# Editing a nanobody against the nucleoid-associated protein EG19_04065

Our starting design is a 124-residue nanobody, modelled against the nucleoid-associated protein EG19_04065 from Thermoanaerobaculum. The structures, and every judgment that an edit helps, hurts or leaves binding alone, come from computation rather than measurement.

Target sequence: MKIQELLRQAQKAQESLQQQLSQLEVEGRAGGGLVVVRLNGLKELKGVSFEPSALTEADAELLAEMVKVAWEEAAREADAKAKGLLASMGLPGGLF

Starting nanobody: QVQLQESGGGLVQTGGSLRLSCKASGRTLDDFLMAWSRQAPGKQREFVASIRWSNGKTYYSGSVKGRFTVSRDNAKETVYLQMNDLKPEDSAVYYCAAQLLRPSGGSDYGRQYWGRGTQVTVSS

Predicted structure:
């Protein structure tokens, strides 16, 4: 049994996955693009954009809700991309 | 689930008008933000206008403000986009979108639904 080699292979696979996920970009939109949230594949926030006309009115509750739902859409896209990336990479050999 | 069907696109001359419709079905729209976006060839989809279903409050991109009007008909569960003073740069596929803003306990909170789009072509 090669437990130490299996752990080393698992660490390499995890590092490779995290590196590739950090390079992926996803976005979520609210209101058809009134608010756009961008994440990377690790769900780290990369930015939030507002249509300028949304900012001319002081409806902070709507803007906050739109940011929240845009983030949730982006997070679902990040999960979908992570699932696809994991499938394309396969698990490292030796995890049997 | 929400299904959206756009209609009303077509060919129109510069300075002309069109009215787009977006029929929604599948659930009530009470908690939705409804929107129009557009995509021209080679460009990213961009925001055009939105309307909050519950109170009718509207929002417009700067490029269409004063020319386009978004509205709703509650009984028909339909959103409209009245496009006046059309310009060649308004040519695009126009998409209707719906997004649930209130938590409901369902898996579709925050999910954005899109229609198939309708083509608008403004000739010079």
């Amino acid at each position: 049994m090669k437990i130490q080699e299996l752990l080393r292979q698992a660490q390499k696979a995890q590092e490779s996955l995290q590196q590739q996920l950090s390079q992926l970009e996803v976005e979520g939109r609210a209101g058809g693009g009134l608010v756009v949230v961008r994440l990377n594949g690790l769900k780290e926030l990369k930015g939030v954009s507002f249509e300028p006309s949304a900012l001319t009115e002081a409806d902070a509750e709507l803007l906050a809700e739109m940011v929240k739902v845009a983030w949730e859409e982006a997070a679902r896209e990040a999960d979908a991309k992570a699932k696809g990336l994991l499938a394309s990479m396969g698990l490292p050999g030796g995890l049997f | 689930q929400v299904q959206l069907q756009e209609s009303g696109g077509g060919l129109v001359q510069t300075g002309g008008s069109l009215r787009l419709s977006c029929k929604a079905s599948g659930r009530t729209l009470d908690d939705f933000l409804m929107a129009w976006s557009r995509q021209a060839p080679g460009k990213q989809r961009e925001f055009v206008a939105s309307i909050r279903w519950s109170n009718g409050k509207t929002y417009y991109s700067g490029s269409v403000k004063g020319r386009f009007t978004v509205s709703r008909d509650n009984a028909k569960e339909t959103v409209y986009l009245q496009m006046n003073d059309l310009k060649p740069e308004d040519s695009a596929v126009y998409y209707c979108a719906a997004q649930l803003l209130r938590p409901s306990g369902g898996s579709d909170y925050g999910r954005q639904y899109w229609g198939r789009g309708t083509q608008v072509t403004v000739s010079s």

Residues are numbered sequentially along each chain, not by an antibody scheme.

The nanobody sits over the target's glycine loop, G31 to G33, and the neighbouring helices. Its L33, A35 and F47 rest against that loop, while its S37, Q99 and Q112 hydrogen-bond to the loop's backbone. In CDR2, R52, K57 and Y59 face a patch formed by target L34, E57 and L62. CDR3 runs along the target helix that carries E65, V69, E72 and R76.

Each variant is made from the best design so far, called the parent sequence, and compared with it.

## L33Y and R52F

What happens to binding if we go with L33Y in CDR1 and R52F in CDR2? Very little is predicted to change, so the parent sequence stays.

The new tyrosine covers target G31 and M66, as the leucine does. The phenylalanine gives up the arginine's contact with target L62 and finds no lasting partner. The pair is tolerated, though one edit could be masking the other.

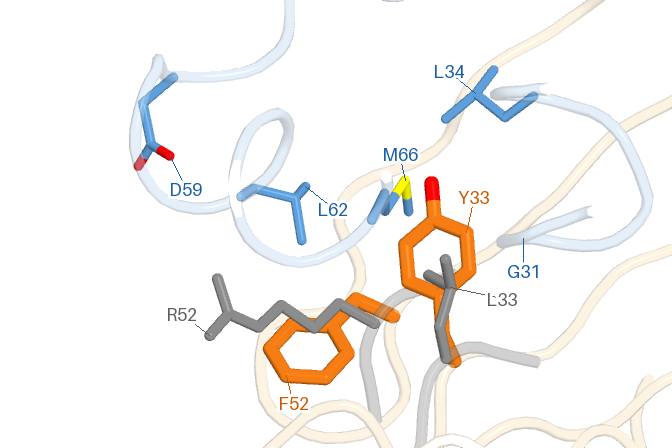
L33Y and R52F near target G31, L62 and M66, with old side chains in gray, new ones in orange and target residues in blue. Each close-up shows one of several predicted models, with close polar atoms joined by dashes; the discussion ignores those that don't recur across predictions.

## Q112D

Can you predict the consequence of Q112D, in CDR3, for target engagement? Engagement is probably weaker, and the edit is dropped.

The glutamine hydrogen-bonds to the backbone of target R29 and G32. Aspartate is shorter, has no amide to donate from, and loses those bonds. It also brings a negative charge close to target E73, a repulsion that plausibly contributes to the decline.

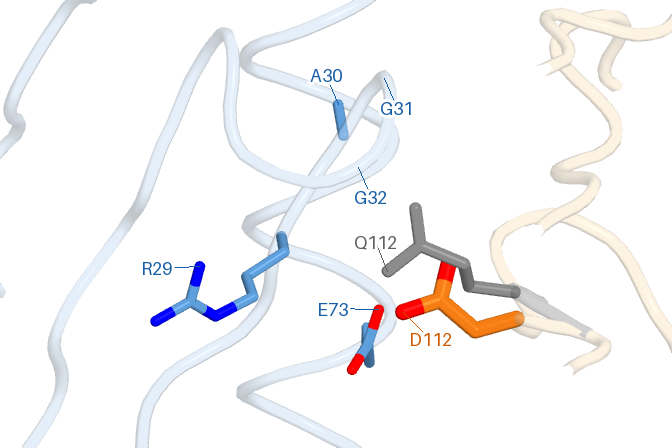
Q112D with target R29, G32 and E73.

## A35H and L100Y

Do A35H in CDR1 and L100Y in CDR3 weaken the interaction? No, the modelled interaction is essentially unaffected, and neither edit is kept.

The histidine keeps the alanine's contact with target G31 and adds a hydrogen bond to the G32 backbone. Meanwhile, binder S37 and Q112 lose their own bonds to G32, so this looks like an exchange of partners. Binder position 100 only grazes target V69, with either side chain.

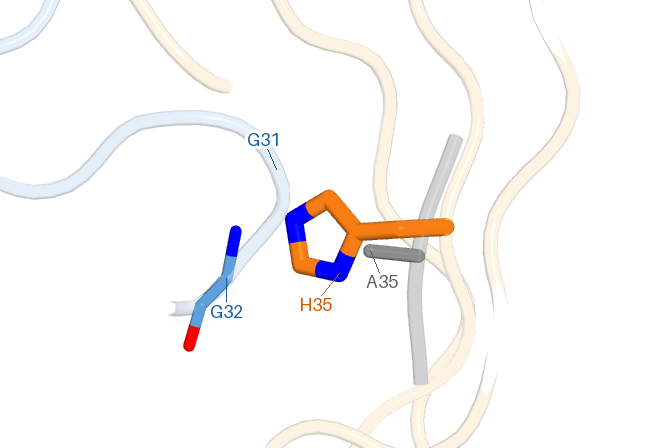
A35H beside target G31 and G32.

## S50T

In which direction does S50T, in CDR2, shift affinity? Upward: affinity likely rises, and this variant becomes the parent sequence.

The serine hardly reaches target G31 and L34. Threonine hydrogen-bonds to the G31 backbone and leans against L34, although binder F47 loses touch with G31. Its added methyl group probably supplies nonpolar contact while holding the hydroxyl in a useful orientation.

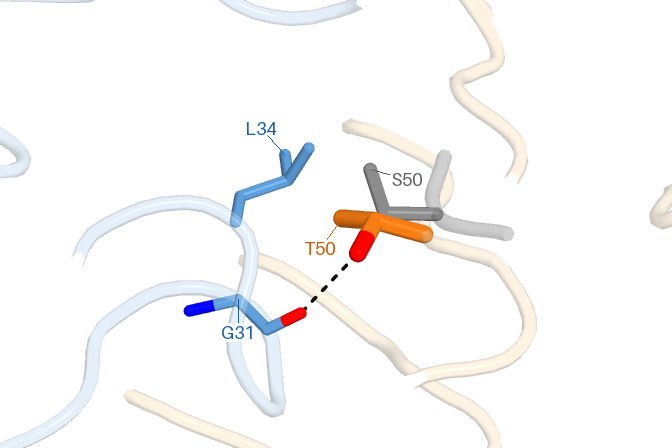
S50T with target G31 and L34.

## K57S

Suppose we introduce K57S in CDR2: what happens to binding? Predicted binding stays put, and so does the parent sequence.

In the parent sequence, the lysine hydrogen-bonds to the backbone of target E57, whereas the short serine makes no persistent contact. The bond seems to be worth little, perhaps because a flexible lysine can be satisfied just as well by water.

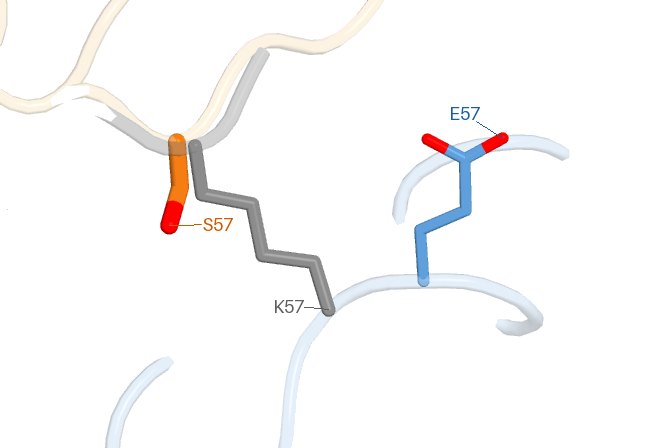
K57S near target E57.

## T50I

Does the T50I variant retain, exceed or fall short of the parent sequence's binding? It is predicted to fall short, so threonine stays.

Isoleucine still touches target G31 and L34 but has no hydroxyl for the backbone hydrogen bond. Binder L33 also loses contact with G31, and binder Y59 with L34. The site appears to suit a small polar side chain, with extra bulk unsettling the neighbours.

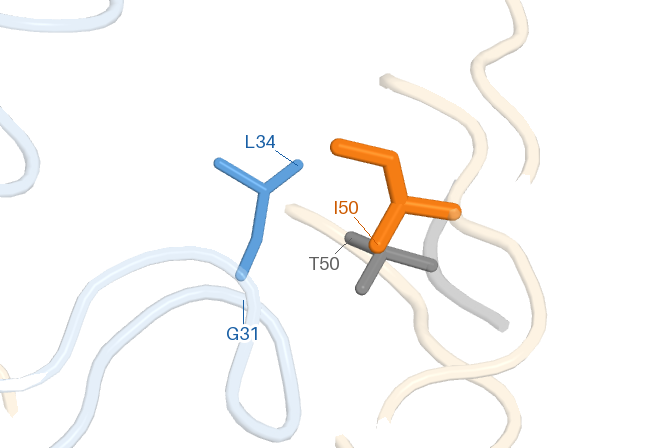
T50I with target G31 and L34.

## L101F

What happens to binding with L101F in CDR3? Nothing really; the prediction is roughly unchanged, and the leucine remains.

Leucine lies against target L62 and E65, and the ring extends that contact to M66 and V69. Elsewhere, binder Q112 loses its hydrogen bond to target G32. Covering more of the target does not automatically give a better design.

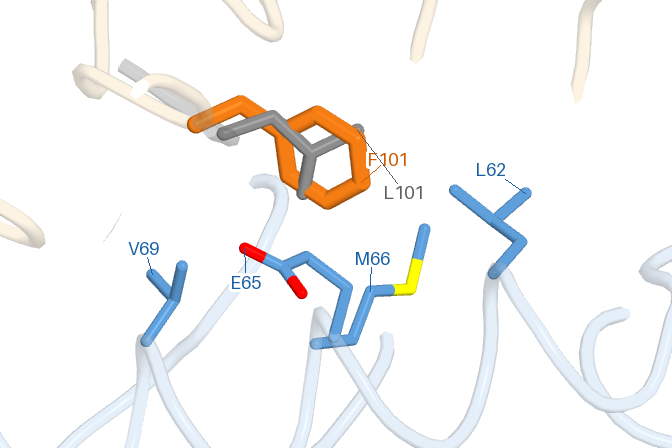
L101F against target L62, E65, M66 and V69.

## K57R and L101Y

What would you predict for target engagement with K57R and L101Y together? Probably no change, and both edits are left behind.

Arginine preserves the lysine's hydrogen bond to the backbone of target E57. Tyrosine trades the leucine's contact with target L62 and E65 for a faint brush with E65 and V69. With both looser and broader contact tolerated, binder position 101 seems forgiving.

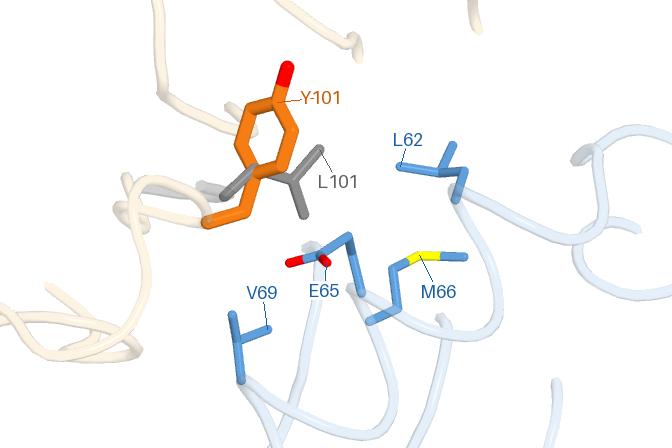
L101Y near target L62, E65, M66 and V69.

## R111P

Does R111P, in CDR3, weaken the interaction? Yes, the computed interaction is weaker, and the edit is discarded.

The arginine lies against target R76, positive charge beside positive charge. Proline removes that repulsion and scarcely meets R76, but binder L33 slips from target G31 and binder T50 from L34. Proline restricts the backbone, so a plausible reading is that it distorts CDR3 at this position and shifts the wider fit.

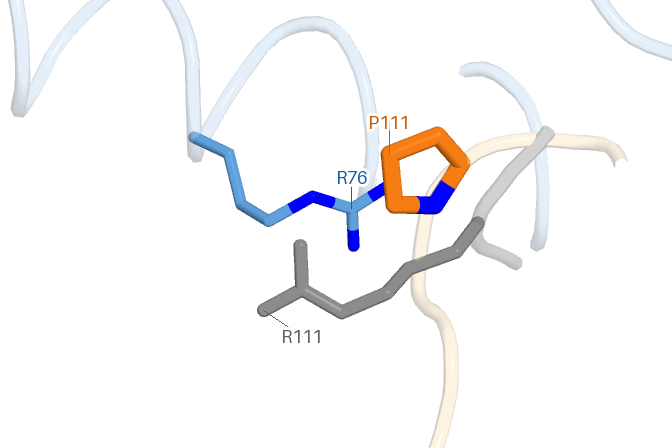
R111P beside target R76.

## Y59L

Which way does Y59L, in CDR2, move affinity? Neither way; affinity is likely unchanged, and the parent sequence stands.

Tyrosine spans target L34, E57, A58 and L62. Leucine reaches all but L62, and binder T50 loses its hydrogen bond to target G31. Despite these losses, a smaller nonpolar side chain appears adequate for this patch.

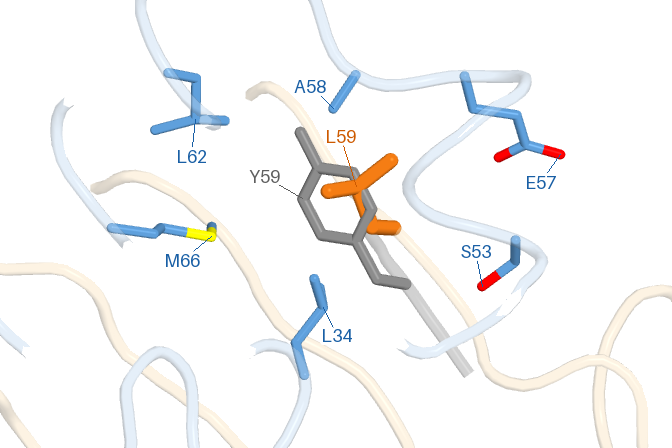
Y59L with target L34, E57, A58 and L62.

## Y59R

If we introduce Y59R instead, what happens to binding? Binding is predicted to decrease, and the arginine is not kept.

It hydrogen-bonds to the backbone of target S53 and E57 but abandons the tyrosine's contacts with L34, A58 and L62. Binder L33, A35 and T50 also lose their hold on target G31. The new polar bonds apparently cannot make up for leaving the hydrophobic patch.

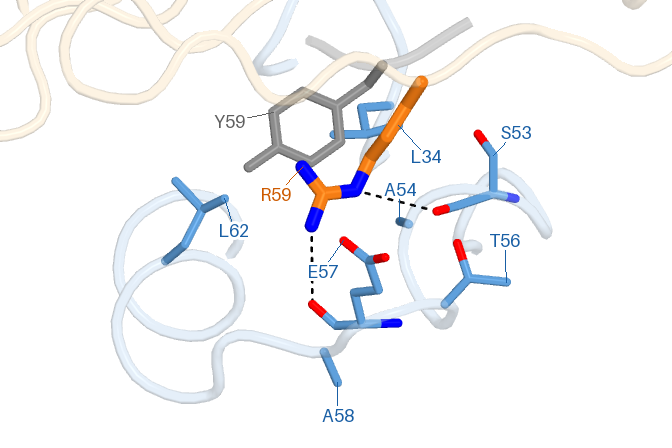
Y59R among target L34, S53, E57, A58 and L62.

## Y59F

Does the Y59F variant retain, exceed or fall short of the parent sequence's binding? It is predicted to exceed it, and becomes the new parent sequence, carrying S50T along.

Phenylalanine keeps the tyrosine's contacts and adds target S53. Nearby, binder K57 exchanges its backbone hydrogen bond for a salt bridge with target E57. Shedding the hydroxyl probably lets the ring settle into a largely nonpolar site, which leucine fills less fully and arginine suits poorly.

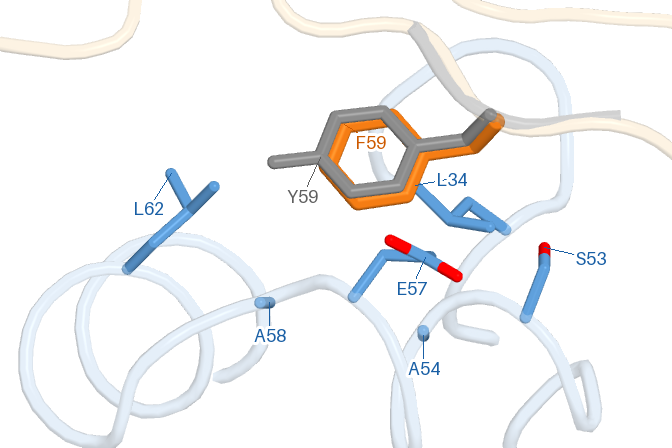
Y59F with target L34, S53, E57, A58 and L62.

## L33E

What happens to binding if we go with L33E in CDR1? Predicted binding gets much weaker, so the leucine stays.

Glutamate still touches target M66 but loses G31. Binder T50's bond to G31, R52's contact with target L62 and K57's salt bridge all disappear, and new contacts from binder K65 and W114 do not compensate. The likely cost is placing a charge against a nonpolar surface that accommodates leucine or tyrosine.

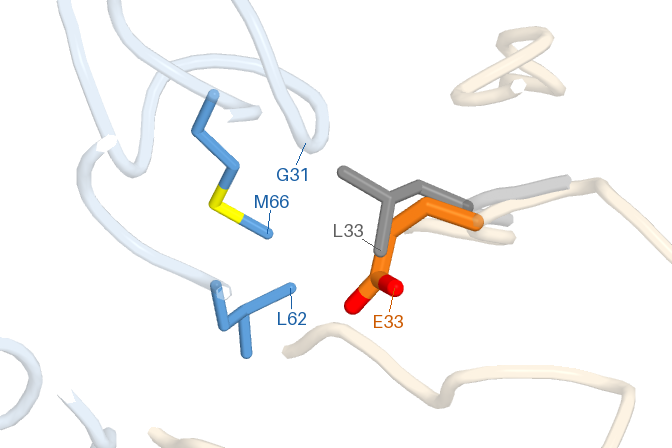
L33E near target G31, L62 and M66.

## L100M

What consequence would you expect from L100M, in CDR3, for target engagement? Probably none, and the parent sequence is unchanged.

Methionine, like leucine and the earlier tyrosine, only skims target V69. A side chain this peripheral has little opportunity to alter the interface.

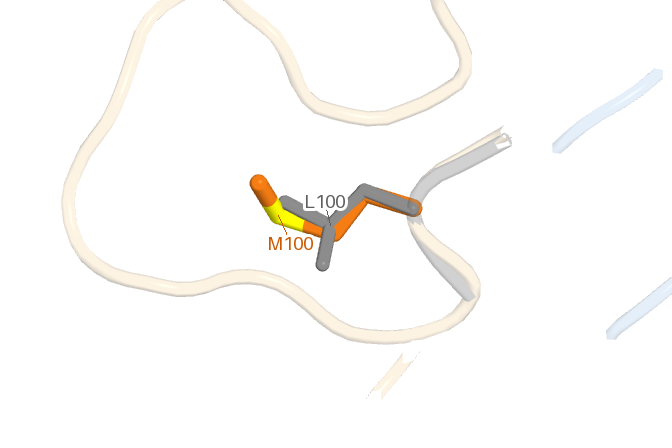
L100M, with no target residue close enough to be drawn.

## G110D

Does G110D, in CDR3, weaken the interaction? Yes, the model has it weakening, and glycine is retained.

Glycine sits lightly along target V69, E72, E73 and R76. Aspartate gains a salt bridge with R76, but binder L101 and Y109 come away from V69, and binder A35 from target G31. The loop may need glycine's small size or flexibility to lie along the helix, and the nearby target glutamates may disfavor another acid.

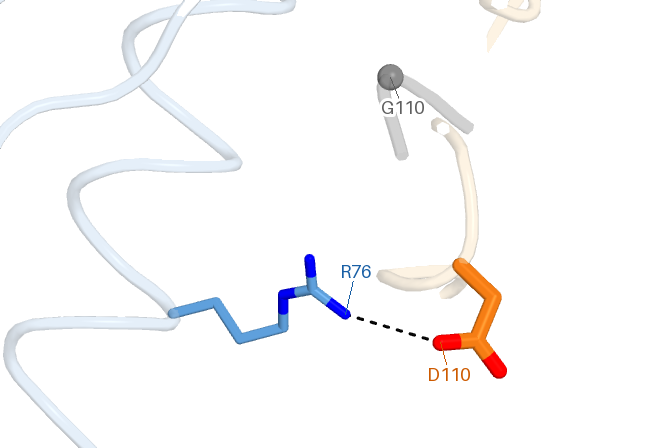
G110D near target R76, with the old binder laid onto the new pose.

## T58V

In which direction does T58V, in CDR2, shift affinity? In neither; affinity likely holds level, and the edit is not carried forward.

Threonine and valine are similar in shape, and each makes only glancing contact with target E57. Binder K65 gains a salt bridge to E57 while binder K57 stops resting against it, with no evident net benefit.

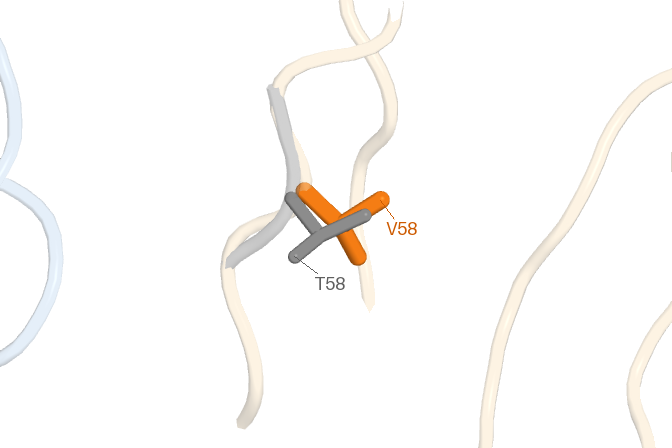
T58V, with no target residue near enough to be shown.

## R111S and Q112P

Suppose we introduce R111S and Q112P together in CDR3: what happens to binding? Binding is predicted to increase, and both edits are kept.

Serine, like the arginine in this parent sequence, only brushes target R76, but it carries no positive charge. Proline rests against target E73, giving up the glutamine's hydrogen bonds to R29, G32 and E73. Binder R52 and R102 both gain salt bridges with target E65, while binder Q99 leaves target A30 and binder L101 leaves V69.

The pair may reseat CDR3 more favorably, but neither edit can take the credit alone. It does suggest that the trouble with Q112D involves more than lost hydrogen bonds, and that R111P suffers from the proline more than from losing arginine.

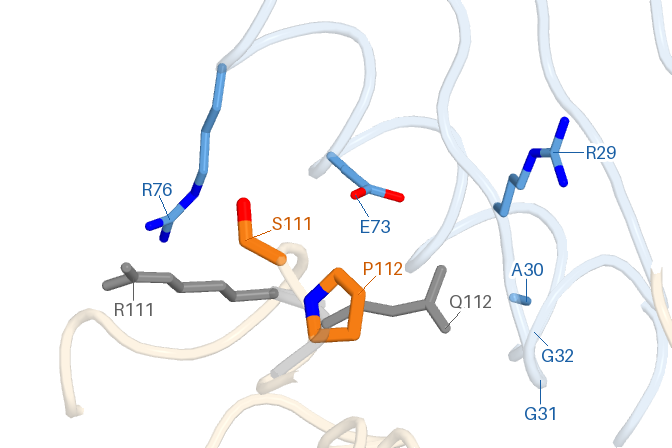
R111S and Q112P with target R29, G32, E73 and R76.

## The final design

The best design overall combines S50T, Y59F, R111S and Q112P. It is predicted to bind far better than the starting nanobody, and its interface is modelled with confidence.

Final nanobody: QVQLQESGGGLVQTGGSLRLSCKASGRTLDDFLMAWSRQAPGKQREFVATIRWSNGKTFYSGSVKGRFTVSRDNAKETVYLQMNDLKPEDSAVYYCAAQLLRPSGGSDYGSPYWGRGTQVTVSS

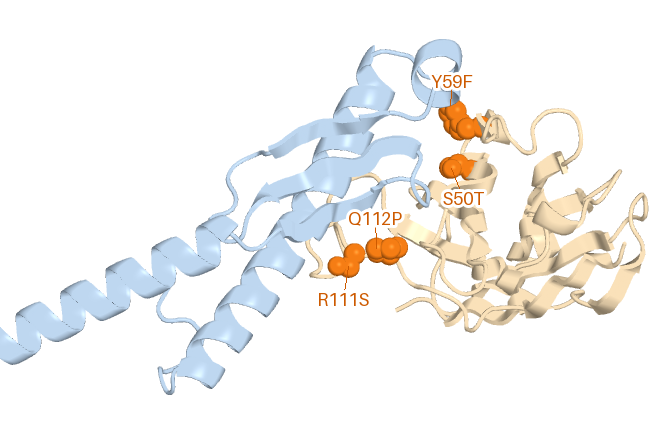
The whole final complex, with the target in pale blue, the binder in pale orange and side chains that differ from the start as orange spheres.

## What this target wants from a binder

The predictions favor a close fit around the target's glycine loop, supported by binder L33, A35, S37, F47, T50 and Q99. Position 33 suits an uncharged, hydrophobic side chain against target G31 and M66. Position 50 does best with threonine, which can bond to the G31 backbone while touching L34. At position 59, phenylalanine is the preferred cover for target L34, A58 and L62.

Along the target helix, the predictions favor binder Y109 against V69 and E72, glycine at 110, and serine and proline together at 111 and 112. Binder R52, K57 and R102 form salt bridges with target E65 and E57, though their individual value is unproven. Binder positions 57, 58, 100 and 101 tolerate the substitutions tried.

The edits to avoid, by these predictions, are glutamate at 33 above all, then isoleucine at 50, arginine at 59, aspartate at 110 or 112, and proline at 111. A new hydrogen bond or salt bridge is a poor trade when it loosens the surrounding fit.